# Mutating a minibinder against an SRPBCC family protein

The target was an SRPBCC family protein from a Paracoccaceae bacterium.

Target sequence: MLFETLDDISVPIAEVFVAVTAGSVIERFAAKRGLILRRVDLARVLGLGPCWSTSFQFRGATRQALVDVIKFEPDHLLCFQTHVQGLTTEFTIRFTPISDSQTRLLFTIELLPNALPAGVFVHSLKFARARVTARFAQGVRELTQEITAGSN

Starting binder sequence: NKKSEEEAEEIVDQYFFYYDMAFGVDDEDDEEIKEKIKKAVKEGDWKKVEELAKEYIKKLMKKQ

Predicted structure:
Amino acid sequence: MLFETLDDISVPIAEVFVAVTAGSVIERFAAKRGLILRRVDLARVLGLGPCWSTSFQFRGATRQALVDVIKFEPDHLLCFQTHVQGLTTEFTIRFTPISDSQTRLLFTIELLPNALPAGVFVHSLKFARARVTARFAQGVRELTQEITAGSN
Amino acid sequence: NKKSEEEAEEIVDQYFFYYDMAFGVDDEDDEEIKEKIKKAVKEGDWKKVEELAKEYIKKLMKKQ
């Protein structure tokens, strides 16, 4: 099950990639949503391998996830992977220059169920594809606004 | 496969966590459908679970 959305921003591609790989843009975006991302590696910028851990409360239980960078192609592609209770999620950002000052960002989230409960959930989302896509697009616009604000 | 009460409750919590993330409906509680899903999980009736999940999504779509 895959959802995608495009957003074009008035920031040069190298600056966009630097902003995203610094990590702080994504960390601030997550914090606004109640998710605390803690770096689990010693690198100053994101690279292949584990990059964050997060923990969150849901119905009285503490849940945890580790976020890995599984694809890293400078100025071109970044893919994050997480596993939460039988659901693998892959979040991909594809960077394309439109001009010297504008970048096209293709955001993709893919849901890969590995267990029966996750499979039932993912299958049920087919009946609300448009609404889930709209919610994804809204979150992406908020993220790209953070990128644009940080580039000033 | 039949599930214990505790296992069924964990599965129901997981489903509603996914739905909260996907739909942004933190303020949606529907105890009737939650109990029906939990019963179906305890019985191992995954076709019934899928049917109830579709029913829940239809309710969410109507509230827009």
């Amino acid at each position: 099950m895959l959802f995608e959305t495009l957003d074009d921003i008035s920031v040069p591609i190298a600056e966009v990639f630097v902003a995203v790989t610094a990590g702080s843009v994504i960390e601030r975006f997550a914090a606004k949503r109640g998710l605390i991302l803690r770096r689990v590696d010693l690198a100053r910028v994101l690279g292949l391998g584990p990059c964050w851990s997060t923990s969150f409360q849901f119905r009285g239980a503490t849940r945890q996830a580790l976020v890995d960078v599984i694809k890293f192609e400078p100025d071109h592609l970044l893919c994050f992977q997480t596993h939460v209770q039988g659901l693998t999620t892959e979040f991909t950002i594809r960077f394309t220059p439109i001009s010297d000052s504008q970048t096209r960002l293709l955001f993709t989230i893919e849901l890969l169920p590995n267990a029966l409960p996750a499979g039932v959930f993912v299958h049920s989302l087919k009946f609300a594809r448009a609404r889930v896509t709209a919610r994804f697009a809204q979150g992406v616009r908020e993220l790209t606004q953070e990128i644009t604000a940080g580039s000033n | 496969n039949k599930k214990s009460e505790e296992e069924a409750e964990e599965i129901v919590d997981q489903y509603f966590f996914y739905y909260d993330m996907a739909f942004g409906v933190d303020d949606e509680d529907d105890e009737e459908i939650k109990e029906k899903i939990k019963k179906a999980v305890k019985e191992g009736d995954w076709k019934k679970v899928e049917e109830l999940a579709k029913e829940y999504i239809k309710k969410l779509m109507k509230k827009q």

All structures and outcomes here were predicted by computation, and none was measured.

## D13->F

The D13->F mutant was predicted to bind about as avidly as the starting design. In the binder's first helix, D13 had formed a salt bridge with the target's R59. Phenylalanine instead lay against target F58, R59, A61 and R63, so wider packing may have offset the lost charge pair. D13 was retained.

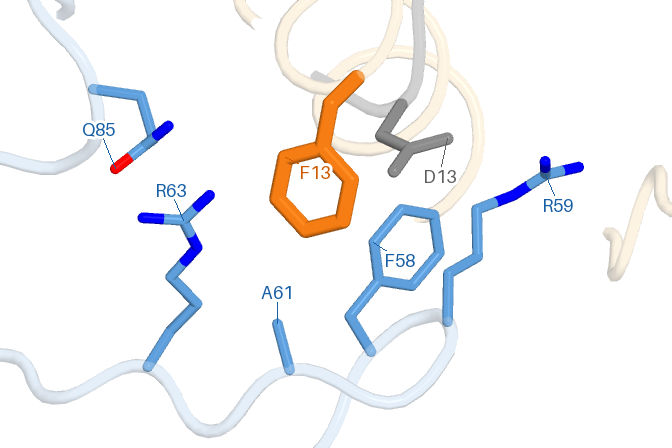
D13->F beside target F58, R59, A61, R63 and Q85, with the old side chain gray, the new one orange and target residues blue. In every panel, a dashed line is a polar contact in that particular model; the discussion ignores those that don't recur across predictions.

## E10->Q

The prediction for E10->Q was a neutral change. E10, also in helix 1, had only grazed target Q85, and glutamine only grazed R63 and Q85. With so little contact, removing the charge apparently mattered little, and glutamate stayed.

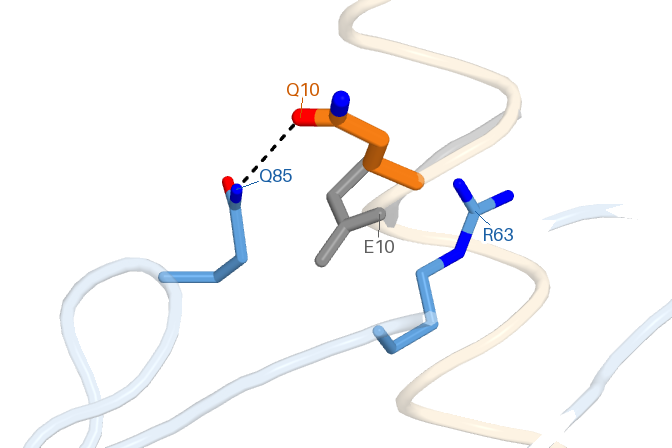
E10->Q near target R63 and Q85, with the old binder overlaid on the new pose.

## Y18->W

Against the starting design, Y18->W greatly raised predicted affinity. The helix 1 tyrosine had packed against target L87, A118 and F121 and hydrogen-bonded to the backbone of Q85. Tryptophan preserved these interactions and extended the packing to V84 and Q85. Its larger ring probably filled this mostly hydrophobic site more completely while still supplying a hydrogen-bond donor. This variant became the working design.

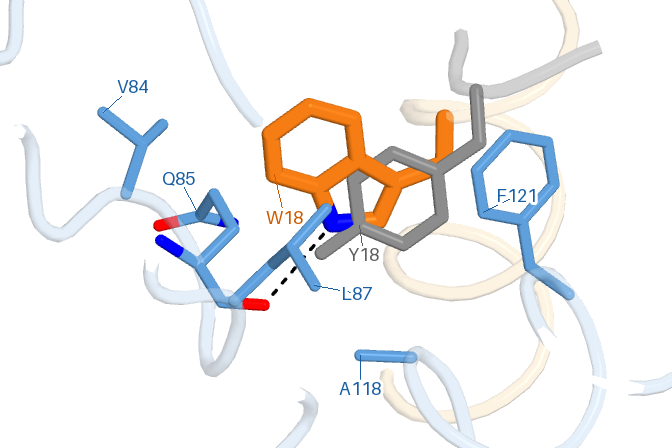
Y18->W among target V84, Q85, L87, A118 and F121.

## W18->A

After W18->A, the binder showed a large loss in computed affinity relative to the working design. Alanine reached only target F121, giving up the rest of the ring's packing and its hydrogen bond, and the binder shifted on the target. This suggested that the ring anchored the pose. W18 was kept.

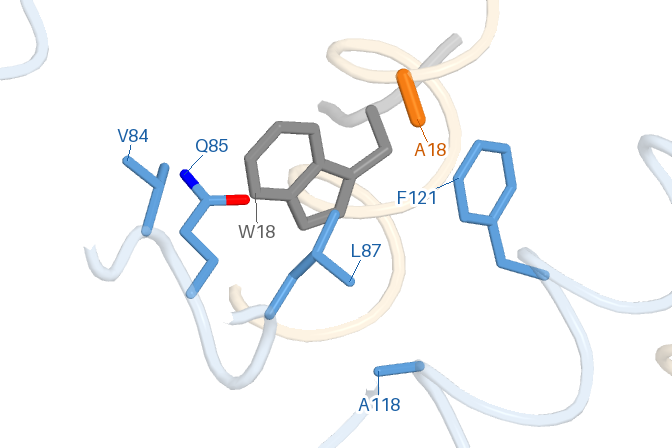
W18->A with target V84, Q85, L87, A118 and F121.

## I57->A

With I57->A, the modelled binder held the target far less firmly. I57, in helix 3, had rested on target S124, which alanine scarcely reached. The binder's V49 also lost contact with target V120. Isoleucine's bulk may have helped seat helix 3 against the target helix, and it was retained.

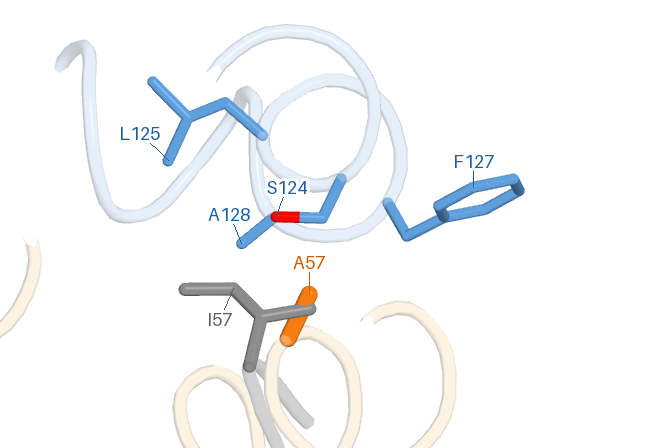
I57->A facing target S124, L125, F127 and A128.

## K34->R

The K34->R mutant was expected to bind more avidly than the working design. Neither lysine nor arginine at this helix 2 position touched the target consistently in this comparison, so the contacts did not explain the gain. R34 was carried forward.

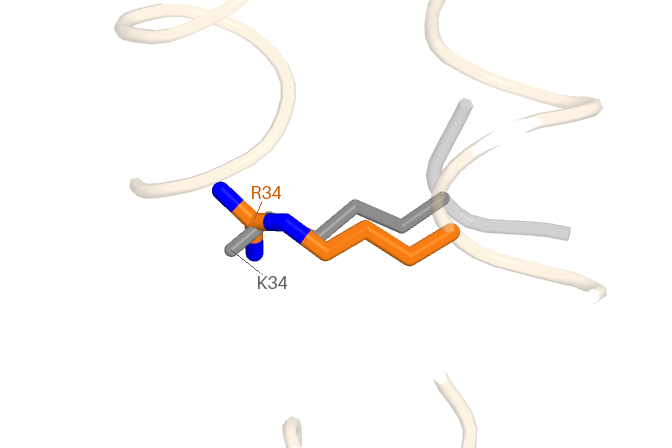
K34->R, with no target residue near enough to be drawn.

## E50->L

The computed verdict on E50->L was an improvement. E50, in helix 3, had hydrogen-bonded to target H123 in the starting design but had no stable partner in the working design. Leucine packed against target V120, H123 and S124. A nonpolar side chain probably covered this surface better than a carboxylate, which is costly to take out of water. L50 joined the working design.

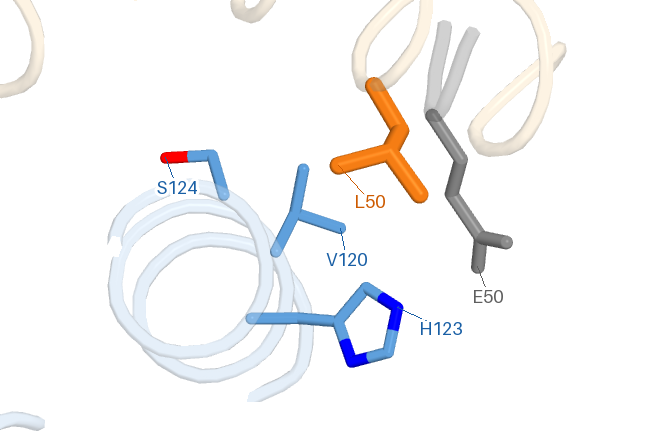
E50->L against target V120, H123 and S124.

## E10->R

Relative to the working design, E10->R sharply lowered predicted affinity. By this stage E10 formed a salt bridge with target R63, whereas arginine merely brushed that residue. Since uncharged glutamine had been tolerated earlier, placing a long, positive side chain near R63 was a likelier cause than losing the acid. The mutation was discarded.

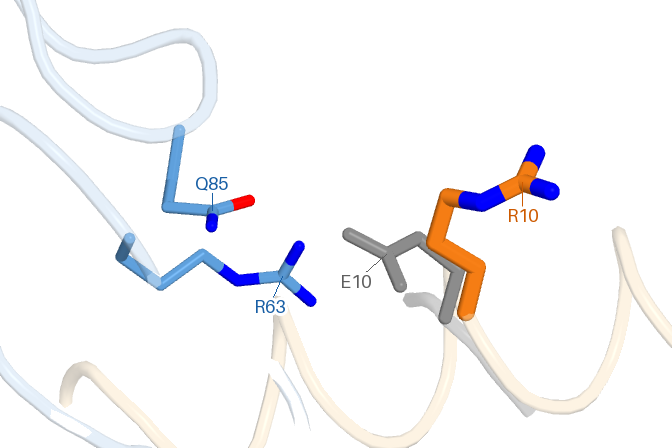
E10->R near target R63 and Q85.

## W18->I

W18->I brought a large predicted loss in affinity. Tryptophan had packed against target Q85, L87, A118 and F121, while isoleucine reached only L87. Together with the alanine and tyrosine results, this implied that the site needed a broad ring as well as hydrophobicity. W18 again remained.

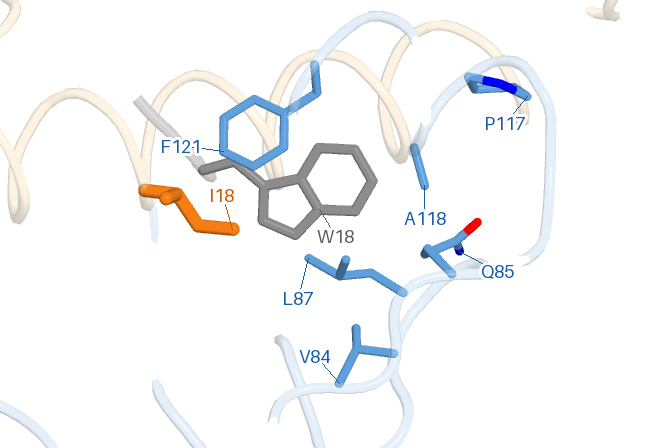
W18->I with target V84, Q85, L87, P117, A118 and F121.

## F17->I

With F17->I, the binder was predicted to hold the target more firmly. In helix 1, F17 had lain against target F56 and F58. Isoleucine kept both contacts and added R63, and the binder's E31 gained a salt bridge with target R59. The compact, branched side chain may have fitted better beside the target's rings. I17 was adopted.

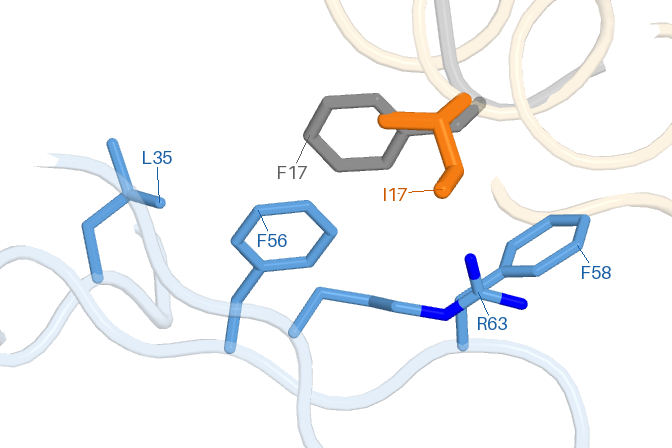
F17->I beside target L35, F56, F58 and R63.

## E28->Q

The E28->Q mutant was expected to bind much as the working design did. This binder loop position had no lasting contact with the target as either acid or amide, consistent with its charge being unimportant. E28 was left in place.

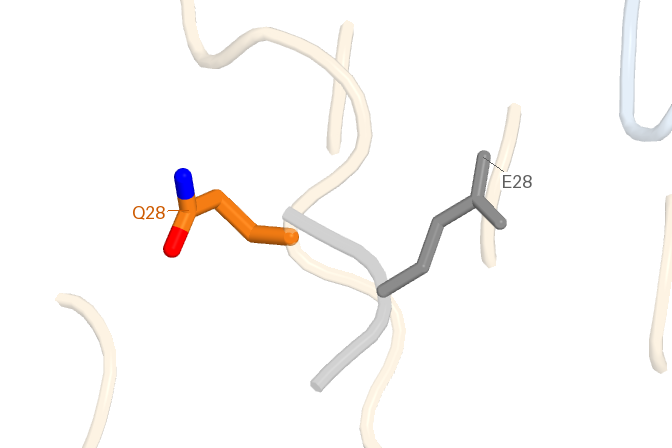
E28->Q, with the old binder overlaid on the new pose and no target residue near enough to be drawn.

## R34->Y

In the predictions, R34->Y amounted to a neutral change. R34 now lay against target R59 despite their like charges. Tyrosine kept that packing without the charge, but to no evident benefit, suggesting that any repulsion had cost little. R34 stayed.

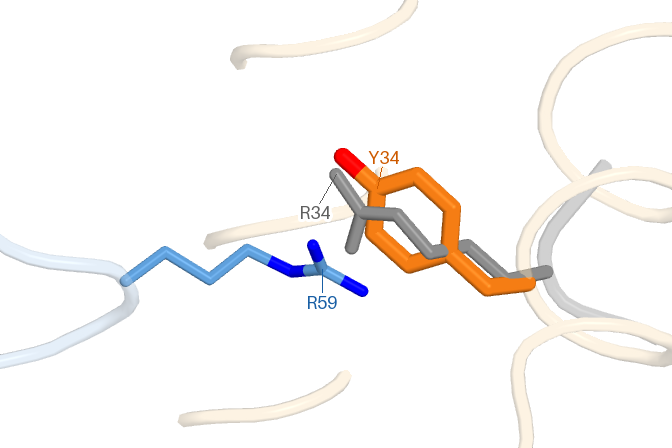
R34->Y next to target R59.

## E10->S

E10->S kept computed affinity near the working design's baseline. Glutamate now hydrogen-bonded to target Q85. Serine did so too, and the position gained a backbone hydrogen bond with target R63. A small polar residue thus seemed sufficient, but it offered no advantage and was not adopted.

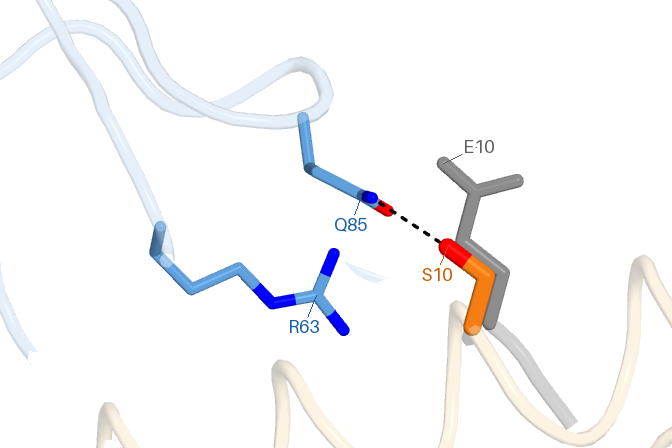
E10->S near target R63 and Q85.

## Y19->V

After Y19->V, predicted affinity fell far below that of the working design. Y19, in helix 1, had packed against target F121 and L125 and hydrogen-bonded to S124. Valine retained only F121, while the binder's Y15 lost its hold on target P117 and its L50 lost contact with S124. Tyrosine's reach and hydroxyl probably both contributed, although this variant could not separate them. Y19 was kept.

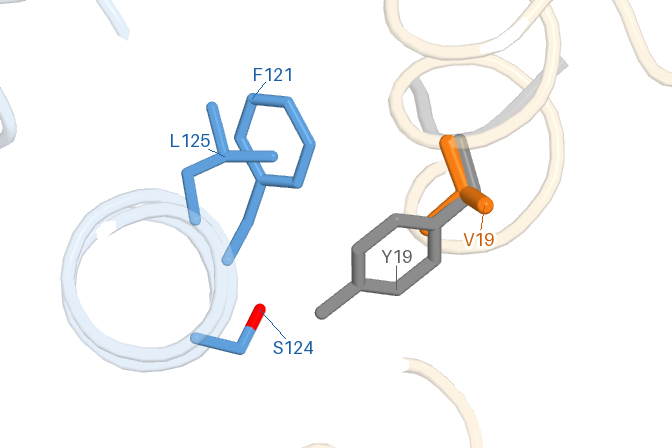
Y19->V against target F121, S124 and L125.

## E10->D

With E10->D, the modelled binder held the target about as firmly as before. Aspartate preserved the hydrogen bond to target Q85 and added a salt bridge and a backbone hydrogen bond with R63. Such polar contacts may have earned little because water competes for them. E10 was retained.

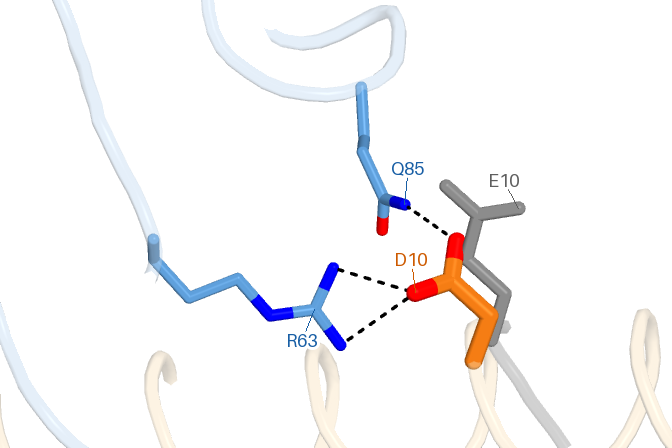
E10->D near target R63 and Q85.

## R34->E

The R34->E mutant was predicted to bind about as avidly as the working design. Glutamate replaced the like-charge contact with a salt bridge to target R59, but the binder's E31 lost its own bridge to R59. One acid apparently just took over from another, and R34 was kept.

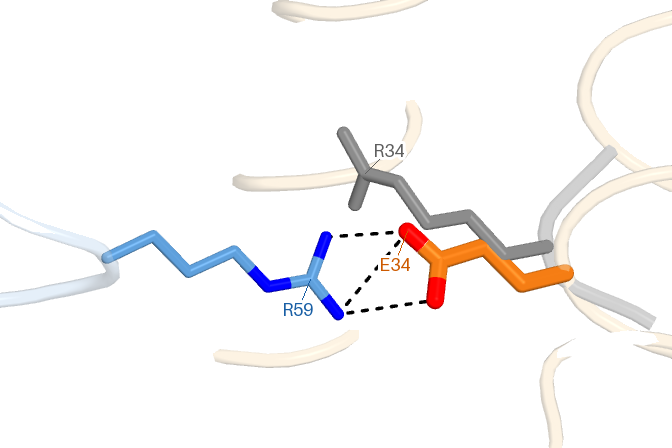
R34->E next to target R59.

## A22->G

The computed result for A22->G was a severe setback. A22, in helix 1, had only lightly touched target L125, V132 and R135, yet the glycine variant could not be placed reliably on the target. Those faint contacts hardly explained the loss. Glycine's flexibility may have destabilized the helix bearing W18 and Y19. Alanine remained.

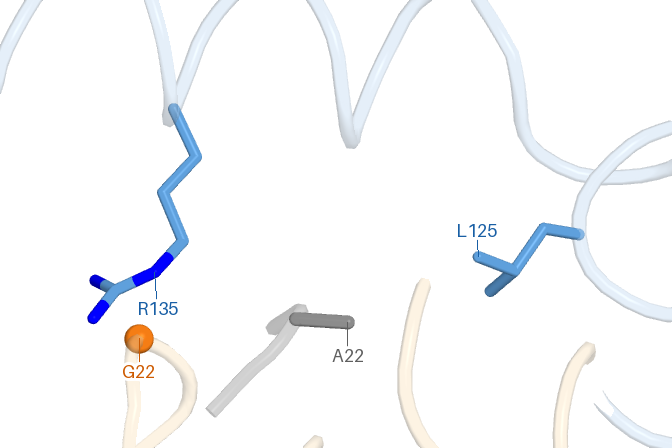
A22->G near target L125 and R135, with the variant overlaid on the earlier design's pose.

## M21->W

M21->W left predicted affinity at about the baseline. M21, in helix 1, had made a backbone hydrogen bond with target R135. Tryptophan kept it and packed against V132, R135 and F136. However, the binder's W18 lost contact with target Q85 and A118 while gaining L111, and its F23 lost target L125. Gains and losses may have cancelled, and M21 stayed.

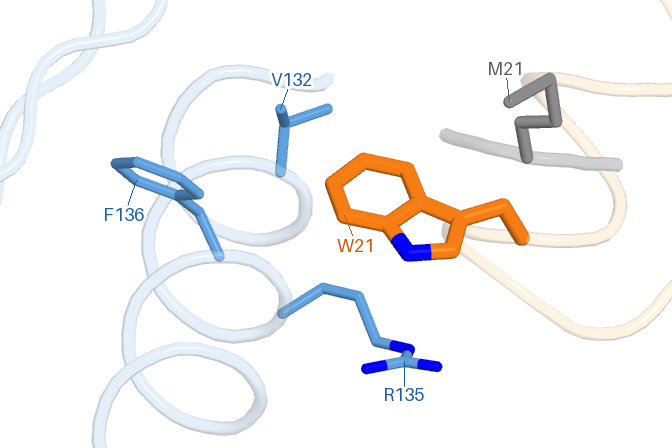
M21->W beside target V132, R135 and F136.

## The resulting design

The best design carried F17->I + Y18->W + K34->R + E50->L. It was predicted to bind far better than the starting design, with a confidently modelled interface.

Final binder sequence: NKKSEEEAEEIVDQYFIWYDMAFGVDDEDDEEIREKIKKAVKEGDWKKVLELAKEYIKKLMKKQ

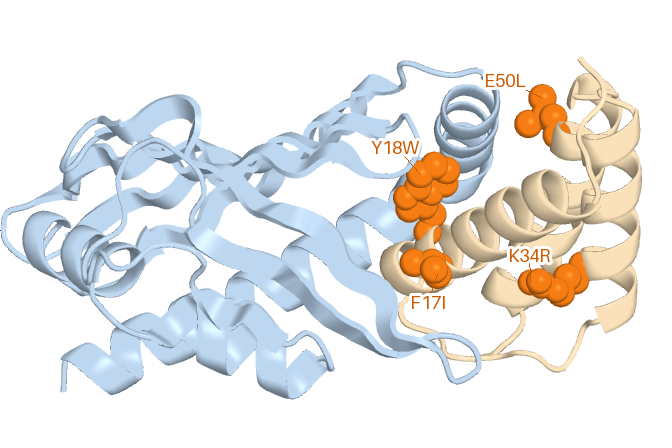
The final complex, with the target pale blue, the binder pale orange and side chains that differ from the start as orange spheres.

## What this target wants from a binder

The predictions favored an interface built mainly on packing by binder helices 1 and 3. Position 18 did best with tryptophan, spanning target Q85, L87, A118 and F121, and position 19 with tyrosine, reaching F121, S124 and L125. Branched aliphatic residues suited position 17 against target F56 and F58, position 50 against V120, H123 and S124, and position 57 against S124. The binder's Y15, F23 and W46 also packed against the target, but their importance was not tested.

The polar positions were more forgiving. Binder position 10 accepted acidic or neutral polar residues. At position 34, arginine was favored over lysine for unclear reasons, and tyrosine and glutamate did about as well as arginine. New salt bridges at these positions, or added aromatic bulk at 13 and 21, brought no predicted gain.

The predictions argued against smaller side chains at binder positions 18, 19 and 57, glycine at 22, and arginine at 10, close to the target's R63.